# Substitutions in a minibinder against a polymerase beta nucleotidyltransferase domain

The target was a polymerase beta nucleotidyltransferase domain-containing protein from Nitrospirota.

Target sequence: MITIKDDVIAKLKSFLLGYDNAIFAFLFGSYAEGSVTRDSDLDIAIFFNSRPDIYMRNELRGELEKMLGKTADLVALNDASPVIRMQVLRKGILLVNKYPMVYNEFFVNTIKEYYDLKQNRKQIEENIFKGRIYA

Starting binder sequence: MDSIRELIYDLVDRLAEDEKFSRDEVERYIRIIEAAAPDDPKLPDGLRAAAEFLREILEEWLR

Folding the sequences together gives this model.
Amino acid sequence: MITIKDDVIAKLKSFLLGYDNAIFAFLFGSYAEGSVTRDSDLDIAIFFNSRPDIYMRNELRGELEKMLGKTADLVALNDASPVIRMQVLRKGILLVNKYPMVYNEFFVNTIKEYYDLKQNRKQIEENIFKGRIYA
Amino acid sequence: MDSIRELIYDLVDRLAEDEKFSRDEVERYIRIIEAAAPDDPKLPDGLRAAAEFLREILEEWLR
Repeated sequence: MITIKDDVIAKLKSFLLGYDNAIFAFLFGSYAEGSVTRDSDLDIAIFFNSRPDIYMRNELRGELEKMLGKTADLVALNDASPVIRMQVLRKGILLVNKYPMVYNEFFVNTIKEYYDLKQNRKQIEENIFKGRIYA
Repeated sequence: MDSIRELIYDLVDRLAEDEKFSRDEVERYIRIIEAAAPDDPKLPDGLRAAAEFLREILEEWLR
């Protein structure tokens, strides 16, 4: 039996393969992790060749929602925090990967930025413990 | 291959949290990642670069 998840993935892959501005993309969030309810939003993360403005992002989201018949949240990986990028890499379903070299750079940079972020939080927490920053 | 990516993610988290890893354990994980890089034509530069970054962190621990 083909699940609703499999149908969504197939439609997304087909659409994104034809969408020139997508370098690589993921399905993530509750849908990717199998915690789906009937009304769950689709979380779609895209790394763009040219970063879309708010109007372009809204247009793309609308096209996806029309095609899928579901509400979609669109994340631009170009602008996402290292925490979100790591979550997407770790738990997301890779939909398309048109330029493996770009994907490789994103992968490594995400790991580096994520590590740096956690080290900065650790330093702030230690400073609070030592009374260096107002607690 | 998915297990190699998961190993990288777990190792990054554990190193960033200073979890109780032995040095031998970390070095073994890095060598596993490096050994996998030549076998994946789709991600070899990414795995190699990730292993290099992890090795740099480990070397800081050794000082």

All structures and outcomes below were computed, and none was confirmed by experiment.

## Design 1: V12I and F53R

According to the prediction, V12I with F53R made the binder worse at holding the target than the starting design, which remained the reference. Val12 in the binder's first helix had rested against the target's Tyr114 and Tyr115, and Phe53 in its third helix against the target's Ile111, Lys112 and Tyr115. The variant had no reliable pose. Crowding by isoleucine or a charge in a nonpolar patch could each have contributed.

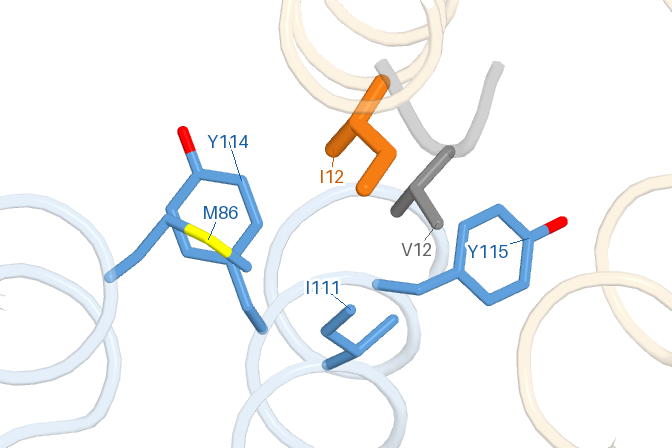
V12I beside the target's Met86, Ile111, Tyr114 and Tyr115, with the old side chain gray, the new one orange and target residues blue. Here and below, any dashes link polar atoms that lie close in one sampled model; the description keeps to bonds found in a majority of the models.

## Design 2: E17D

Judged against the reference, the E17D variant's predicted hold on the target was looser. Glu17, in the binder's first helix, had formed a salt bridge with the target's Lys118. Aspartate kept the charge on a shorter side chain, but the variant could not be placed with confidence, leaving the cause unclear.

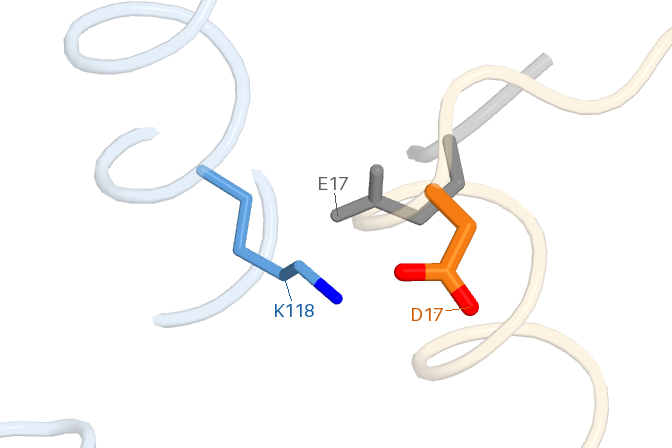
E17D near the target's Lys118, with the variant laid onto the earlier design's pose.

## Design 3: L15V

Our model estimated that L15V diminished binding. Leu15, in the binder's first helix, had only grazed the target's Tyr115, and no dependable pose emerged with valine. A shorter, beta-branched side chain may have supported the helix less well. The reference was unchanged.

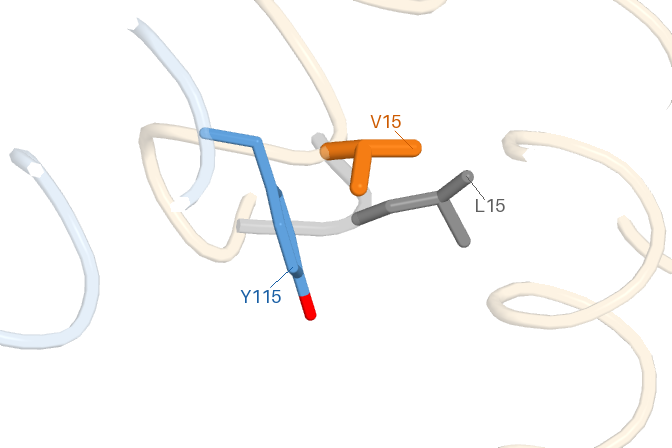
L15V near the target's Tyr115.

## Design 4: A16G

The predicted affinity conferred by A16G exceeded that of the reference. Ala16, late in the binder's first helix, had leaned on the target's Tyr115 and Lys118, whereas glycine only brushed Lys118, Gln119 and Lys122.

Removing the methyl group may have let the helices settle differently. The binder's Tyr9, Leu15 and Ala50 gained packing against the target's Ile111, Tyr115 and Phe107, respectively, while its Leu43 left Tyr103 and its Phe53 left Ile111. This design became the reference.

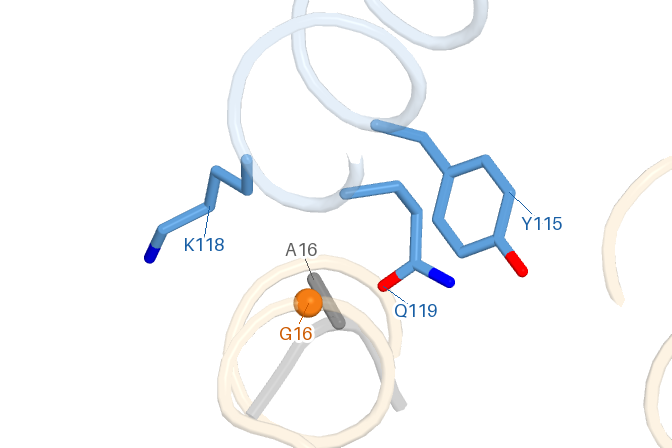
A16G beside the target's Tyr115, Lys118 and Gln119.

## Design 5: E17D

On a quick computational pass, E17D, now alongside Gly16, seemed to help binding. Like glutamate, the binder's Asp17 formed a salt bridge with the target's Lys118, and it also packed against that lysine. The target's Gln119 gained hydrogen bonds to the binder's Asp18 and to the backbone of its Leu15 and Gly16.

The same substitution had fared worse with Ala16, suggesting that the shorter acid needed the close approach allowed by glycine. E17D was carried forward.

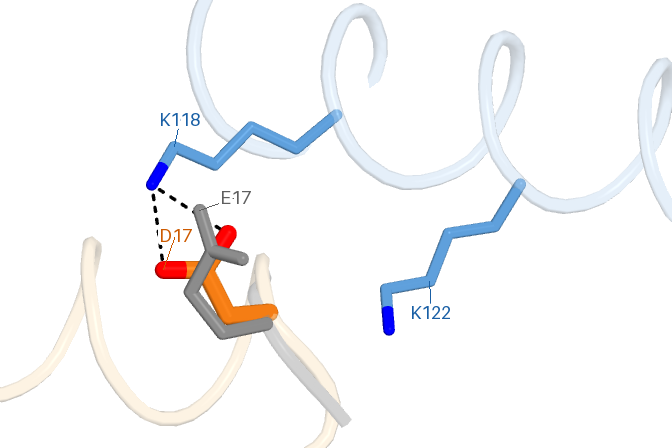
E17D beside the target's Lys118 and Lys122.

## Design 6: V12A

With V12A, the modelled binder appeared to bind the target less tightly. The binder's Val12 had nestled against the target's Ile111, Tyr114 and Tyr115, which alanine scarcely reached. The binder gained a backbone hydrogen bond from Asp13 to the target's Lys118 and packing of Leu54 on Ile111, but these apparently could not offset an underfilled hydrophobic site. Val12 was kept.

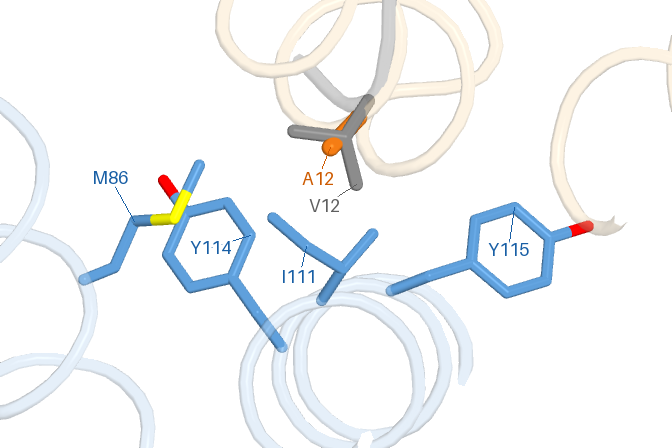
V12A among the target's Met86, Ile111, Tyr114 and Tyr115.

## Design 7: L47V and A49R

The prediction was that L47V with A49R made the binder better at holding the target. In the binder's third helix, Val47 lay against the target's Phe107, as leucine had. Arg49 kept alanine's contact with the target's Val108 and added a salt bridge to Glu105, while the binder's Leu54 gained packing on Ile111.

The new charge pair was a plausible contributor, but neither substitution was tested alone. Both entered the reference.

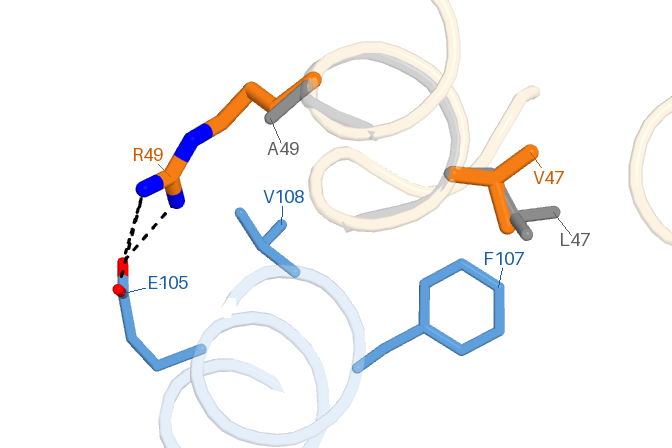
A49R and L47V beside the target's Glu105, Phe107 and Val108.

## Design 8: D45S

Relative to the reference, the D45S variant's computed hold was neither firmer nor looser. Asp45, in the binder's third helix, had made only glancing contact with the target's Asn104, and serine formed a hydrogen bond to it. Such a bond may do little more than replace one with water. D45S was not adopted.

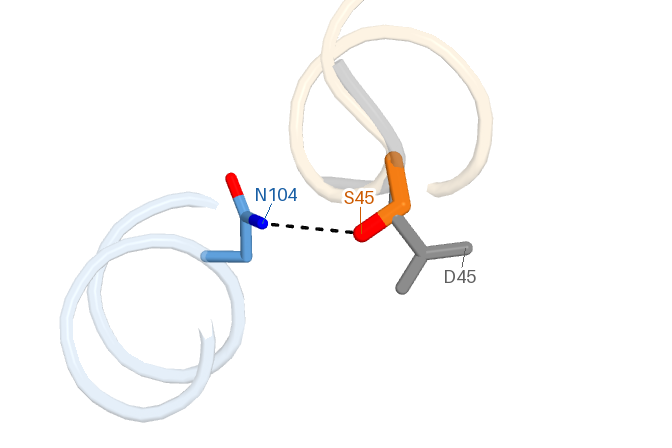
D45S beside the target's Asn104.

## Design 9: R14E

R14E was estimated to diminish binding. Neither arginine nor glutamate at this position in the binder's first helix touched the target consistently, so the effect seemed indirect.

The binder gained salt bridges from Glu6 and Asp10 to the target's Arg90, and a backbone hydrogen bond from Asp13 to Lys118. However, its Gly16 and Asp18 lost their hydrogen bonds to the target's Gln119, and its Leu54 left Ile111. The charge reversal may have shifted the helix, and Arg14 was kept.

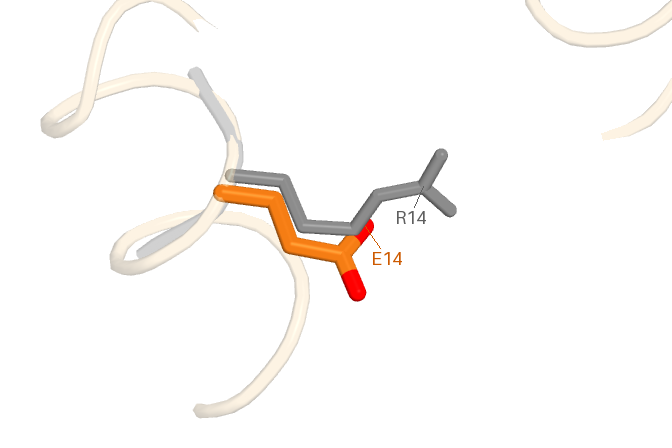
R14E, with no target residue close enough to be drawn.

## Design 10: F53A and L54F

The predicted affinity with F53A and L54F trailed far behind that of the reference. In the binder's third helix, Phe53 had covered the target's Lys112 and Tyr115, while alanine made no lasting contact. Phe54 kept leucine's contact with the target's Ile111 and also reached Tyr115.

The binder's first helix suffered too: Val12 left the target's Ile111, and Asp13 and Gly16 lost hydrogen bonds to Tyr114 and Gln119, respectively. A ring at position 54 apparently could not stand in for one at 53, although the substitutions were not separated. Neither was kept.

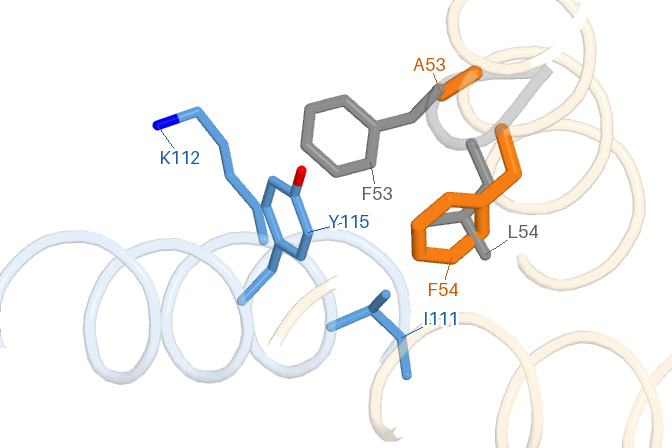
L54F and F53A beside the target's Ile111, Lys112 and Tyr115.

## Design 11: E19V and D45S

At first pass, the prediction suggested that E19V with D45S hurt binding. The binder's Ser45 again formed a hydrogen bond to the target's Asn104, while loop position 19 made no steady contact with either side chain. The binder's Gly16 and Asp18 lost their hydrogen bonds to the target's Gln119. Since D45S alone had been neutral, E19V was the likelier cause, perhaps by reshaping the loop. The reference stood.

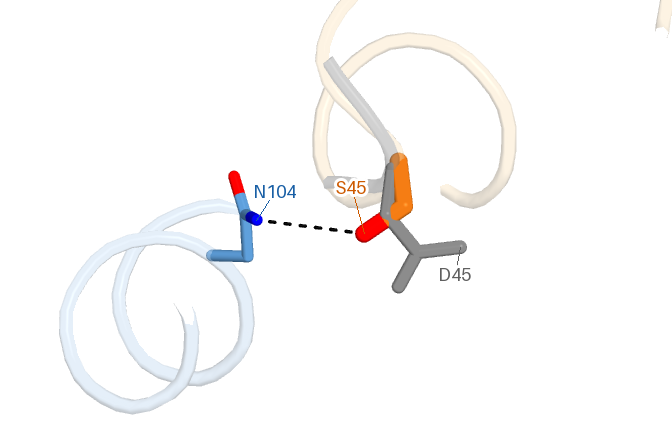
D45S beside the target's Asn104.

## Design 12: R63Q

With R63Q, the binder was expected to bind the target about as tightly as before. Neither arginine nor glutamine at the binder's C-terminus engaged the target steadily, so this charge seemed to matter little. The reference was retained.

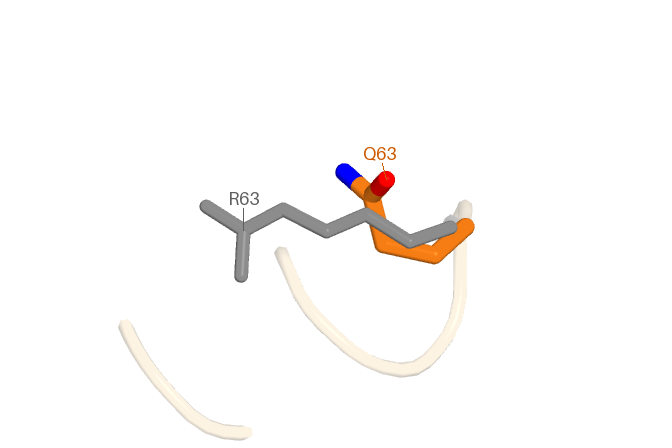
R63Q, with no target residue near enough to be shown.

## Design 13: D18W

According to the prediction, D18W left the binder worse at holding the target. Asp18, in the loop after the binder's first helix, had formed a hydrogen bond with the target's Gln119 and lain against Lys122 in a salt bridge. Tryptophan found no stable contact, and the binder also lost the Gly16 bond to Gln119 and the Asp17 salt bridge to Lys118. A bulky ring seemed ill suited to this polar site, and Asp18 stayed.

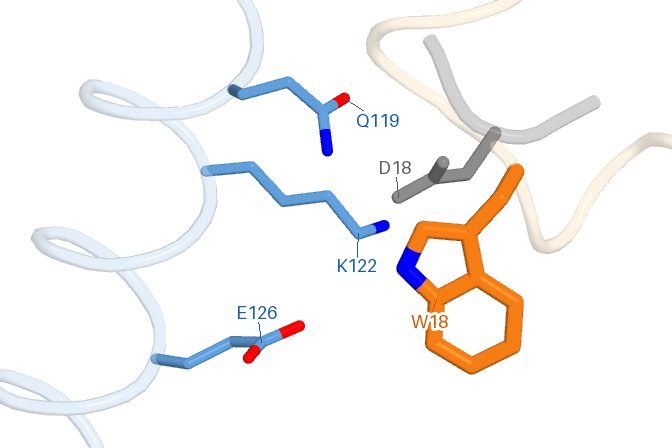
D18W near the target's Gln119, Lys122 and Glu126.

## Design 14: D18N

Judged against the reference, the D18N variant's modelled hold was about as firm. The binder's Asn18 kept the hydrogen bond to the target's Gln119 but gave up the packing and salt bridge with Lys122, and the binder's Leu54 left Ile111. Together with D18W, this suggested that a small hydrogen-bonding side chain mattered more here than charge. D18N was not carried forward.

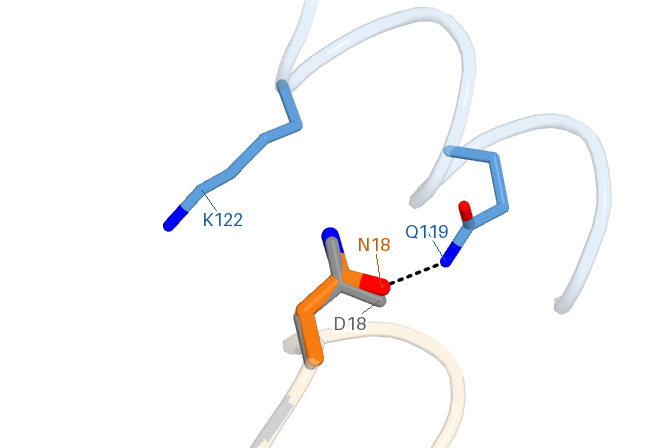
D18N beside the target's Gln119 and Lys122.

## Design 15: D13G

Our model estimated that D13G weakened binding. From the binder's first helix, Asp13 had formed salt bridges with the target's Arg90 and Lys118 and a hydrogen bond with Tyr114. Glycine kept none of these, and the binder's Leu15 lost its backbone bond to the target's Gln119 while Leu54 left Ile111. Removing a well-paired charge probably explained the decline, perhaps along with a more flexible helix. Asp13 was retained.

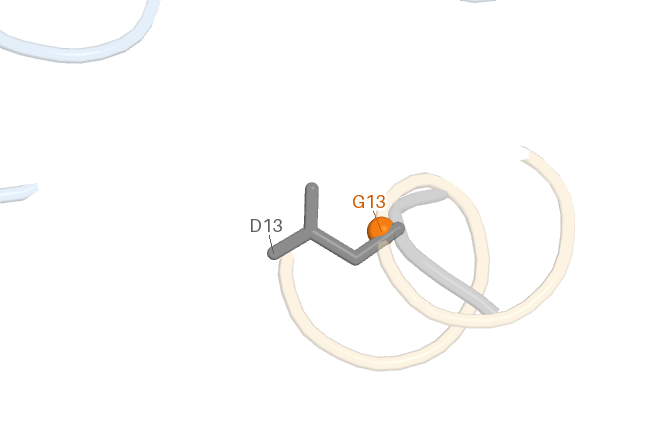
D13G, with the old binder laid onto the new pose and no target residue close enough to be drawn.

## Design 16: D17Y

The computed affinity conferred by D17Y trailed that of the reference. The binder's Tyr17 packed against and hydrogen-bonded to the target's Lys118 and Arg121, but lacked aspartate's salt bridge to Lys118. The binder's Gly16 and Asp18 also lost their bonds to Gln119, and its Leu54 left Ile111. The larger side chain may have held the end of the helix away from the target. The reference kept Asp17.

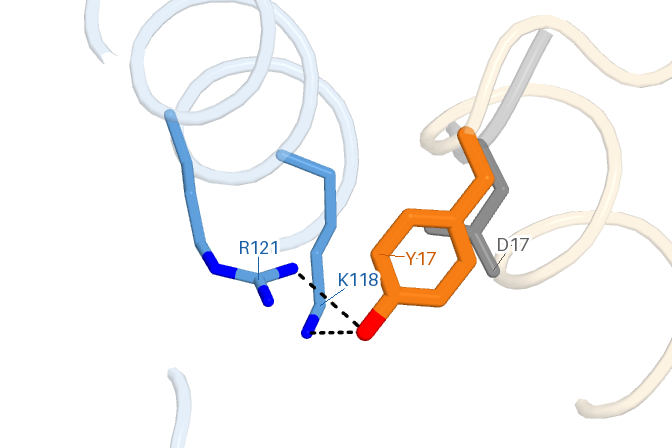
D17Y beside the target's Lys118 and Arg121.

## Design 17: Y9F

On a quick computational pass, Y9F seemed binding-neutral. In the binder's first helix, Phe9 packed against the target's Met86, Leu89, Arg90, Phe107 and Ile111, just as tyrosine had. The hydrogen bond to the target's Leu89 backbone disappeared with the hydroxyl, and the binder's Arg5 formed one instead. The hydroxyl appeared dispensable or replaceable, and the reference was unchanged.

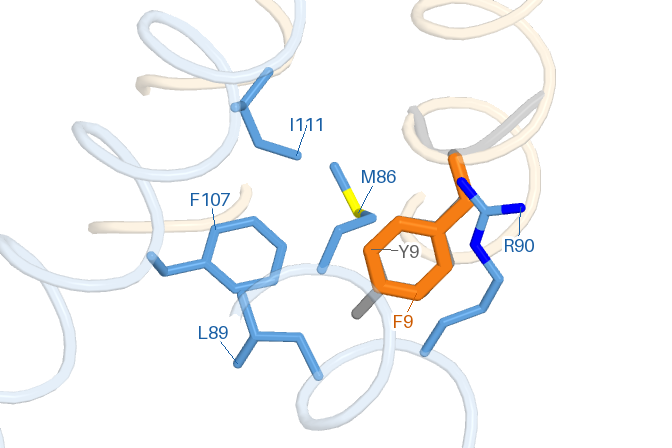
Y9F among the target's Met86, Leu89, Arg90, Phe107 and Ile111.

## The final design and what the target favors

The best overall was design 7, carrying A16G, E17D, L47V and A49R. It was predicted to bind far better than the starting design, with a confidently modelled interface.

Final binder sequence: MDSIRELIYDLVDRLGDDEKFSRDEVERYIRIIEAAAPDDPKLPDGVRRAAEFLREILEEWLR

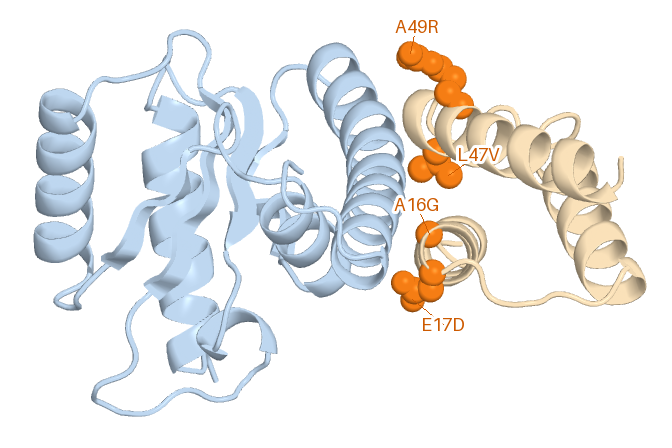
The final complex, with the target pale blue, the binder pale orange and the side chains that differ from the start as orange spheres.

The predictions favored nonpolar cover for the target's Phe107, Ile111, Tyr114 and Tyr115. The binder supplied it with Ile8, an aromatic ring at position 9, Val12 and Leu15 from its first helix, and with Val47, Ala50, Phe53, Leu54 and Ile57 from its third. Shrinking Val12 or Leu15 was disfavored, as were both paired substitutions that removed Phe53.

Around that patch, the predictions favored an acid at binder position 13, between the target's Arg90 and Lys118, and Gly16 together with Asp17 facing Lys118. Position 18 suited aspartate or asparagine, either able to bond with the target's Gln119. The binder's Arg49, paired with the target's Glu105, was favored in combination with Val47.

The predictions argued against bulky aromatics at binder positions 17 and 18, and against R14E and probably E19V, even though neither of those positions touched the target steadily. All of these variants lost hydrogen bonding to the target's Gln119, and new contacts elsewhere did not make up for it.